A nanobody against a halobacterial output domain

A tyrosine, its broad ring carried on a helix, is the most distinctive residue of the site considered here. Around it lie leucines, prolines and several aspartates. The target is a halobacterial output domain-containing protein from Natronorubrum, possibly a single domain of it, and the binder is a nanobody.

Target sequence: MSQLDSLEEGGTILLQSADEVEFDEQHERYRVSYDPSVDDTSLAVVTAIGVASRTDPTRLPPLYDAVDPTALDSIFSEAQNSCQVSFRYTDFDVTVSDIGVVTCTPVTAE

Starting nanobody: QVQLVETGGGLVQPGGSLRLSCTASGFPFGYSIMTWYRQAPGKQRELVAVIGDSGRKTNYTDSVRGRFTISRDNTKNMVYLQMNSLKPEDTAVYYCNVLTSDSWGQGTQVTVSS

Folding the sequences together gives this model.
Amino acid sequence: MSQLDSLEEGGTILLQSADEVEFDEQHERYRVSYDPSVDDTSLAVVTAIGVASRTDPTRLPPLYDAVDPTALDSIFSEAQNSCQVSFRYTDFDVTVSDIGVVTCTPVTAE
Amino acid sequence: QVQLVETGGGLVQPGGSLRLSCTASGFPFGYSIMTWYRQAPGKQRELVAVIGDSGRKTNYTDSVRGRFTISRDNTKNMVYLQMNSLKPEDTAVYYCNVLTSDSWGQGTQVTVSS
């Protein structure tokens, strides 16, 4: 079954502050809400991409080739203002917001 | 290139303890989230534990929570897995890895049997 519940059973999510990665049908993108004070932002990004692409995180290209993971984690763990970072990782445009949301939009979407 | 060397496995009785070590190189270790996986015979590799780059944020799969502790030493590029209250179900080859990598070490065998 290729429902969202089945996707999460196929991928391991070790975020403390999130139970699943959701597909937002209105915007045709994947989304995870997490707590940056509890979980590192880079872990949330890799988790979201792993679910979206149905790929085990250890089979994804190194995140540090797309963005500095320590800088990403620091920006959102300490930021208390409006801050949004966007970058390309794999076949997705990734956006991280200051309210603890990661979205992953397929690059080649029609 | 990512190189991972796991050590510390062995044969232990139920209820016993082991401490696994992982030496890592070939990537910016201090900037990387590190993981432990395990693979029992005939099963797929499963994620066991994860630790953030500073060592302050950790998480575990439910079957090991409260029994296993992941830690790291960024000055030595090492990751550890302290395993307490071991059960026969913990028998597996244990691997460490960086969160996003397609390279794997040889792993270290942990066998829990009476």

Residues are numbered sequentially along each chain, not by an antibody convention. All structures and effects come from a predictive model rather than measurement, and real binding may differ. Each candidate makes one substitution in the baseline, the best design so far.

The nanobody's Ser101, in CDR3, shares a backbone hydrogen bond with the target's Thr58. Ser101Gly is superior by the score and becomes the baseline. The bond persists, since it needs no side chain. The contacts do not explain the gain, though glycine may let the loop settle more easily.

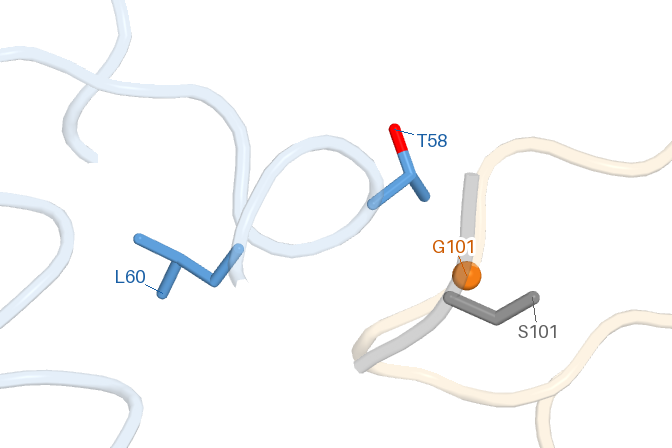
Ser101Gly near Thr58 and Leu60, with the old side chain gray, the new one orange and target residues blue. These views use one predicted model apiece and draw its polar contacts as dashes; the text counts only contacts that most of the models share.

Thr100Ser alters the neighboring CDR3 residue, which packs against the target's Val46 and Leu60. By the score, this candidate is far inferior. Serine keeps only the Leu60 contact, suggesting that threonine's methyl group fills an important nonpolar space.

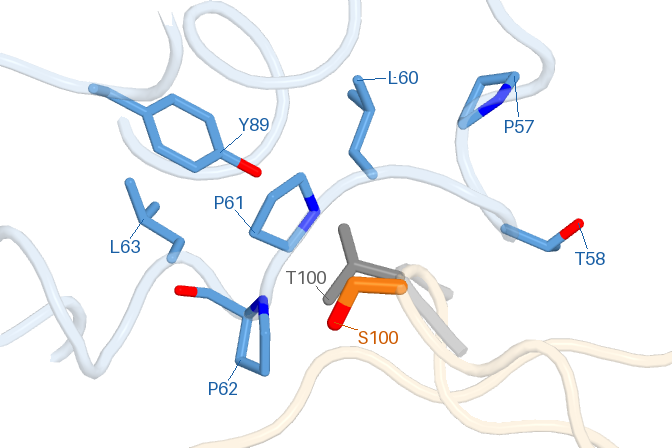
Thr100Ser with target residues including Leu60, Pro62 and Leu63.

Leu99, also in CDR3, rests against the target's Leu14, Val46 and Pro57 and bonds to Thr58 backbone to backbone. Leu99Met proves inferior. Methionine keeps all these contacts, and the binder's Asp102 gains a salt bridge with the target's Arg59. A flexible, unbranched chain probably fits this hydrophobic patch less snugly.

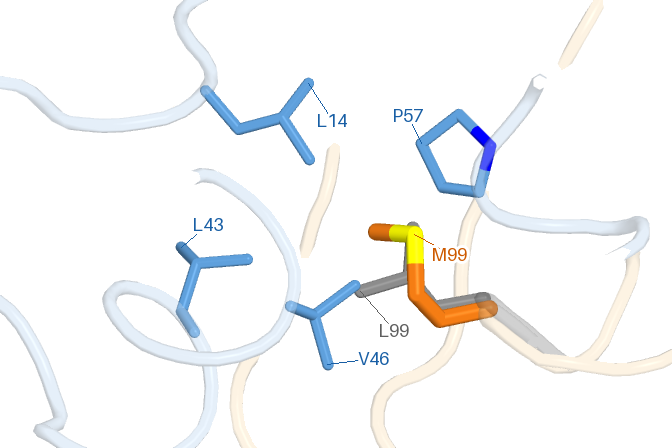
Leu99Met among the target's Leu14, Leu43, Val46 and Pro57.

In CDR1, Tyr31 lies against the target's Tyr64 and Pro69. Tyr31His leaves the score about level, and tyrosine stays. Histidine instead hydrogen-bonds to Asp68 and Thr70 and packs on the latter, apparently an even trade for the lost ring packing.

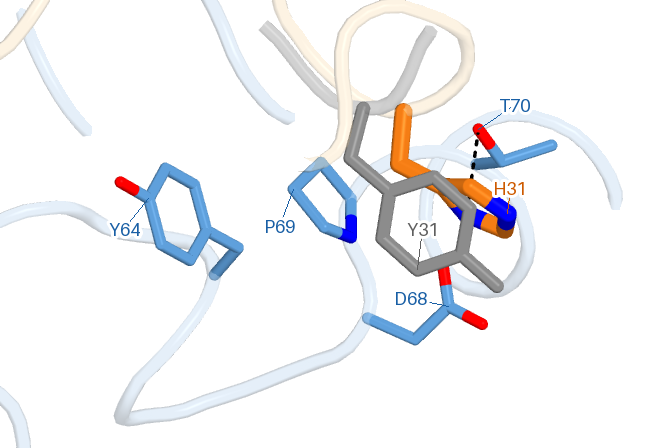
Tyr31His beside the target's Tyr64, Asp68, Pro69 and Thr70.

Gly30Ser changes a CDR1 residue that only grazes the target's Thr70. The result is superior by the score, so Ser30 joins Gly101 in the baseline. Serine makes no more contact than glycine did, and any benefit may come from restraining the loop.

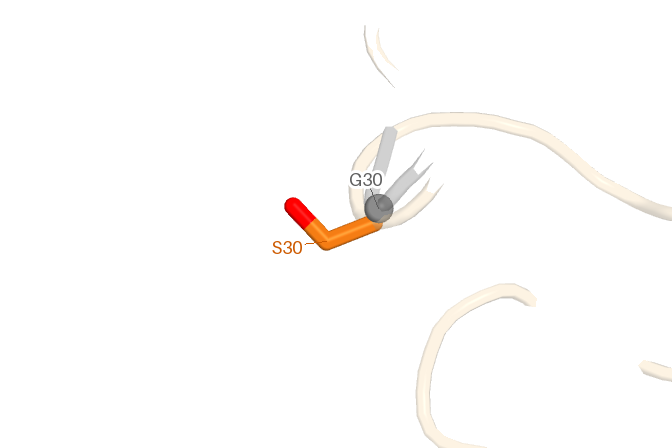
Gly30Ser, with no target residue near enough to be drawn.

Leu99Phe puts an aromatic ring where leucine meets the target's Leu14, Val46 and Pro57. This candidate is far inferior, and the model finds no convincing way to dock it. The ring is plausibly too bulky and rigid for the space.

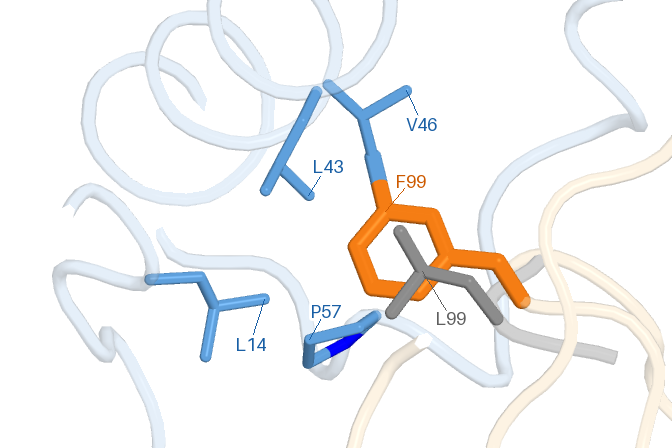
Leu99Phe with the target's Leu14, Leu43, Val46 and Pro57.

Asn59, in CDR2, hydrogen-bonds to the backbone of the target's Leu14 and leans on Gln16. The score marks Asn59Leu as far inferior. Leucine exchanges these contacts for packing on Leu4 and Leu14, while the binder's Tyr31 loses touch with the target's Tyr64. That distant change suggests the whole nanobody shifts, so the cost cannot be pinned on one bond.

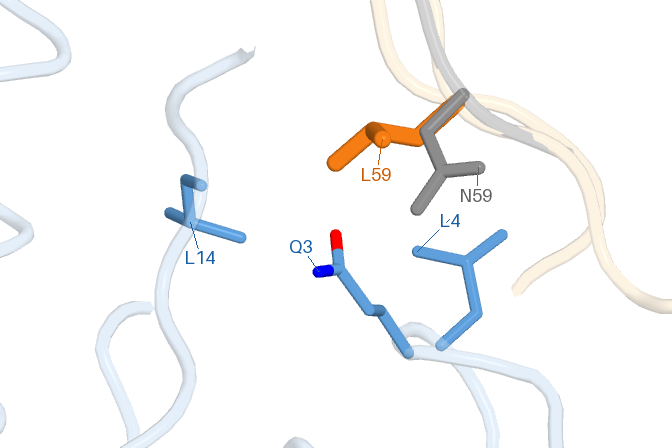
Asn59Leu near the target's Gln3, Leu4 and Leu14, with the old binder laid onto the new pose.

Asn97Thr affects a CDR3 residue in only faint contact with the target's Thr58. The candidate is comparable to the baseline and is not kept. Threonine is just as peripheral. Nearby, the binder's Gly101 gains a backbone bond to the target's Leu60 and Asp102 packs on Arg59, without evident benefit.

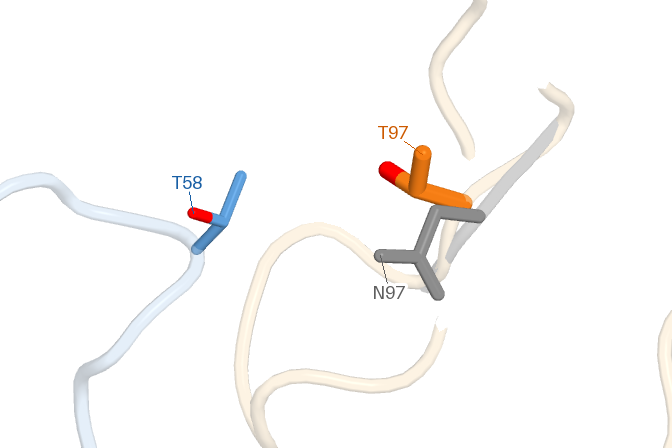
Asn97Thr near the target's Thr58.

Lys57 of CDR2 lies along the target's acidic loop, packing on Val38, Asp39 and Asp40, with a salt bridge to Asp40 and a hydrogen bond to the backbone of Pro36. Lys57Arg is inferior by the score. Arginine retains all of this and adds bonds to the backbones of Ser37 and Val38, so the contacts leave the loss unexplained. Its larger head group may be harder to accommodate.

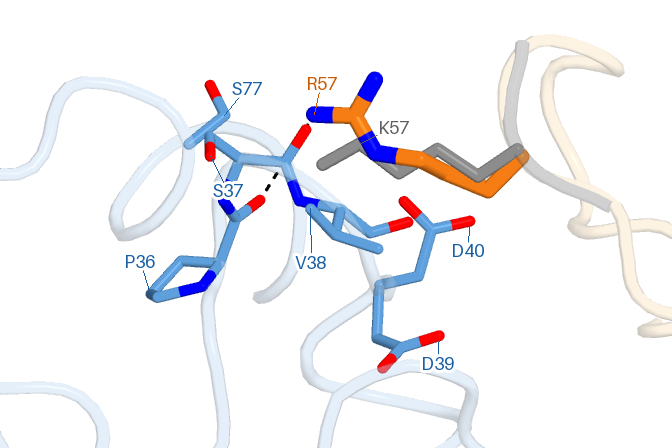
Lys57Arg along the target loop from Pro36 to Asp40.

Asp53Leu replaces a CDR2 carboxylate that sits close to the target's Asp40 and Asp73. Far superior by the score, this candidate becomes the baseline. Leucine packs on the target's Pro69 and Thr70. The substitution probably helps twice, removing repulsion between like charges and covering nonpolar surface on the helix.

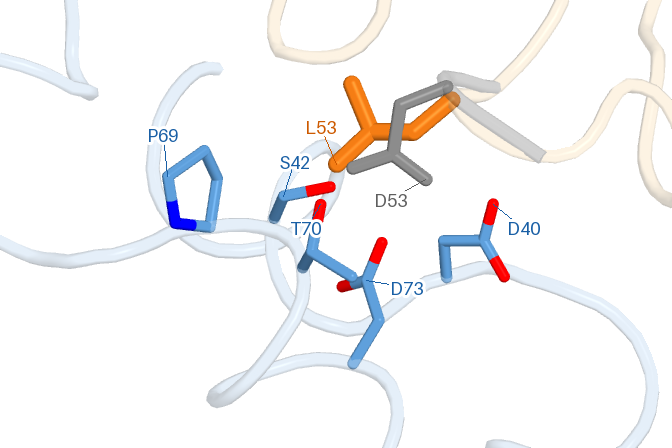
Asp53Leu among the target's Asp40, Pro69, Thr70 and Asp73.

Leu53Asn swaps that leucine, resting on the target's Pro69 and Thr70, for a neutral amide. It is far inferior, and leucine remains. Asparagine hydrogen-bonds to Asp73 but loses the packing, while the binder's Asp102 gains a backbone bond to the target's Thr58. Since neither side chain is charged, leucine's nonpolar contact appears valuable in its own right.

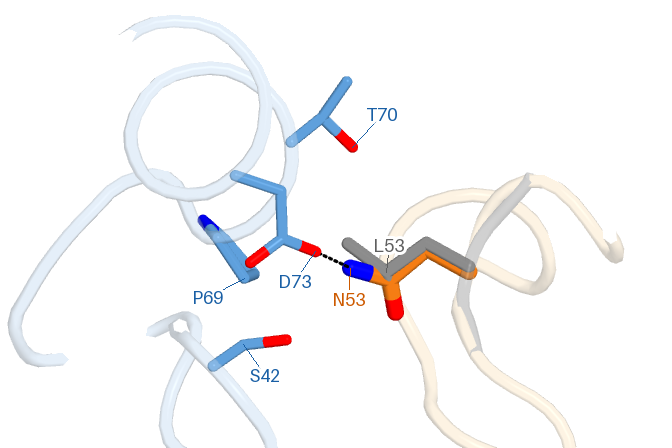
Leu53Asn with the target's Ser42, Pro69, Thr70 and Asp73.

Leu99Arg brings a positive charge to the position that packs on the target's Leu14, Val46 and Pro57. The outcome is far inferior by the score, with no reliable complex predicted. Although the target is acidic overall, this patch is hydrophobic, and burying a long charged side chain there is likely to be costly.

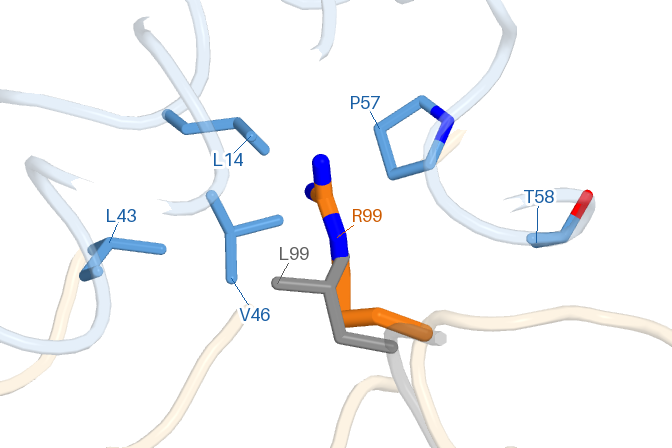
Leu99Arg laid onto the earlier design's pose, near the target's Leu14, Val46 and Pro57.

Tyr31Phe removes the hydroxyl from the ring that touches the target's Tyr64 and Pro69. The score is essentially unchanged, and the baseline keeps tyrosine. Phenylalanine makes the same contacts, which implies that the hydroxyl contributes little.

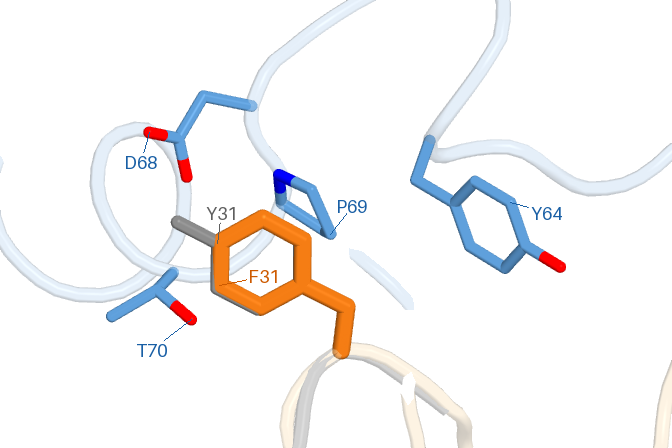
Tyr31Phe beside the target's Tyr64 and Pro69.

In the current baseline, Gly101 just brushes the target's Pro57 and Thr58. With Gly101Arg, the candidate is far inferior. Arginine packs on Pro62 and hydrogen-bonds to Tyr64, and both it and the binder's Asp102 form backbone bonds to Thr58. These gains do not account for the result. As glycine also outdoes serine, the loop may need flexibility or minimal bulk here.

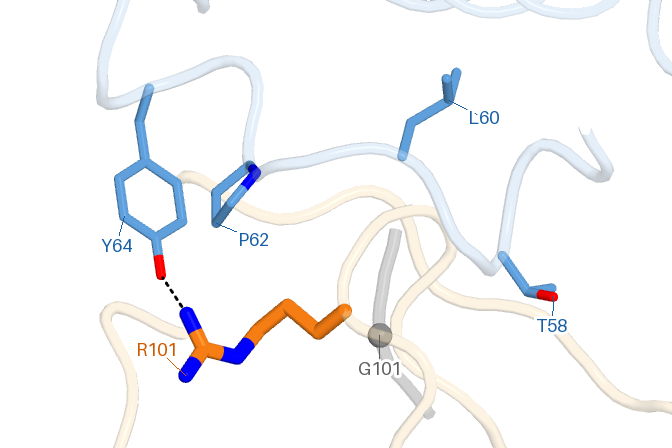
Gly101Arg with the target's Thr58, Leu60, Pro62 and Tyr64.

Thr100Val turns a hydroxyl into a methyl on the residue facing the target's Val46 and Leu60. By the score it is inferior. Valine keeps both contacts and reaches Pro61 and Pro62. Elsewhere, the binder's Thr61 meets the target's Leu4, and Gly101 bonds to the backbone of Thr58. The hydroxyl may have a polar role, as suggested by threonine's hydrogen bond to the target's Leu63 backbone in the starting design.

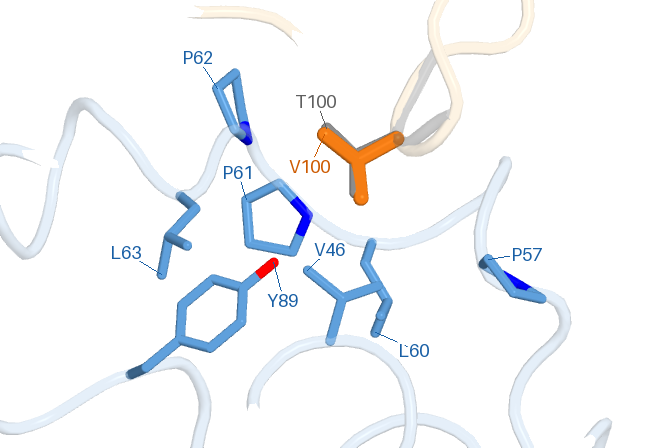
Thr100Val among the target's Val46, Leu60, Pro61 and Pro62.

Asn59 now hydrogen-bonds to the backbones of the target's Ile13 and Leu14 and still touches Gln16. Asn59Tyr comes out on a par with the baseline and is not adopted. Tyrosine gives up those bonds and packs on Leu14 and Leu15. The bonds therefore seem replaceable, with a broad ring perhaps compensating where leucine could not.

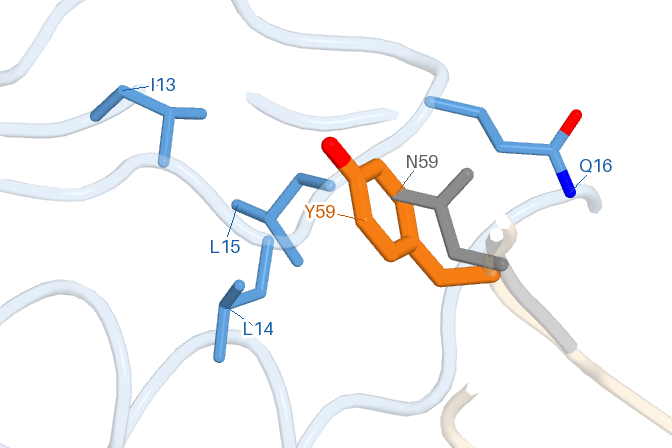
Asn59Tyr beside the target's Ile13, Leu14, Leu15 and Gln16.

Phe27Asn changes a CDR1 residue that by now only skims the target's Tyr64. The candidate is inferior by the score. Asparagine is equally marginal, although the binder's Tyr31 gains a hydrogen bond to the target's Asp68, and Asp102 engages Thr58 and Arg59. Direct contacts offer no explanation, but phenylalanine may support the shape of CDR1.

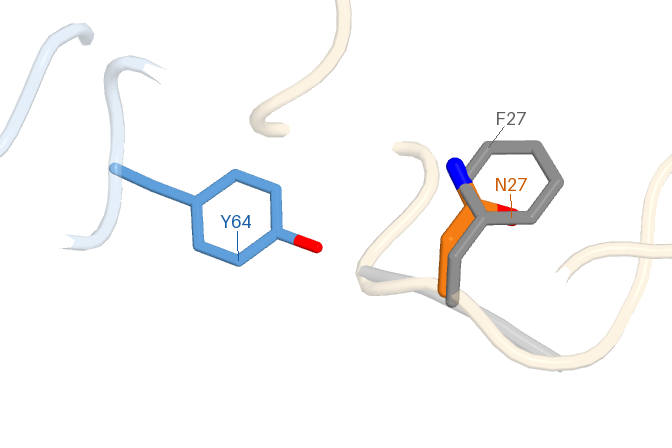
Phe27Asn near the target's Tyr64.

The best design overall carries Gly30Ser, Asp53Leu and Ser101Gly. It is far superior to the starting nanobody by the score, and its interface is predicted with confidence.

Final nanobody: QVQLVETGGGLVQPGGSLRLSCTASGFPFSYSIMTWYRQAPGKQRELVAVIGLSGRKTNYTDSVRGRFTISRDNTKNMVYLQMNSLKPEDTAVYYCNVLTGDSWGQGTQVTVSS

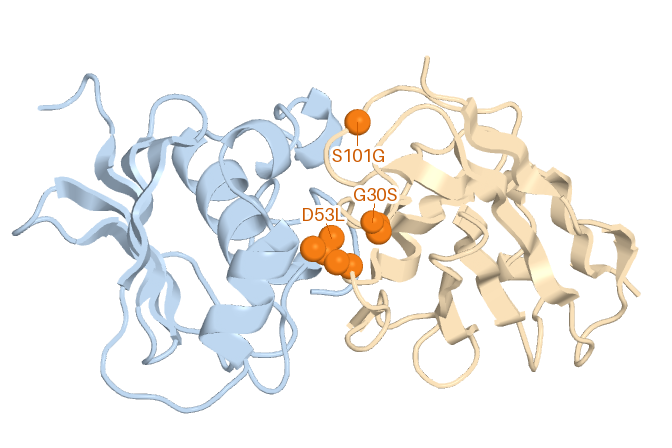
The final complex, with the target pale blue, the binder pale orange and side chains that differ from the start as orange spheres.

For this target, the predictions favor closely fitted nonpolar contacts bordered by a few polar ones. The binder's position 99 needs leucine against the target's Leu14, Val46 and Pro57, and position 100 does best with threonine, offering both methyl and hydroxyl, beside Val46 and Leu60. Leucine at 53 covers the target's Pro69 and Thr70, and lysine at 57 pairs with Asp40. The binder's Ile33 and Val50 also pack on the target's Leu43, though neither is varied.

Glycine is preferred at 101, serine at 30 and phenylalanine at 27, possibly for the sake of loop shape. Position 31 accepts tyrosine, phenylalanine or histidine, and position 59 asparagine or tyrosine. The predictions weigh against an acid or amide at 53, a ring or positive charge at 99, arginine at 101 or 57, and leucine at 59. Extra contacts alone are a poor guide, and the largest predicted gain comes from replacing an ill-placed charge with a side chain that suits the surface beneath it.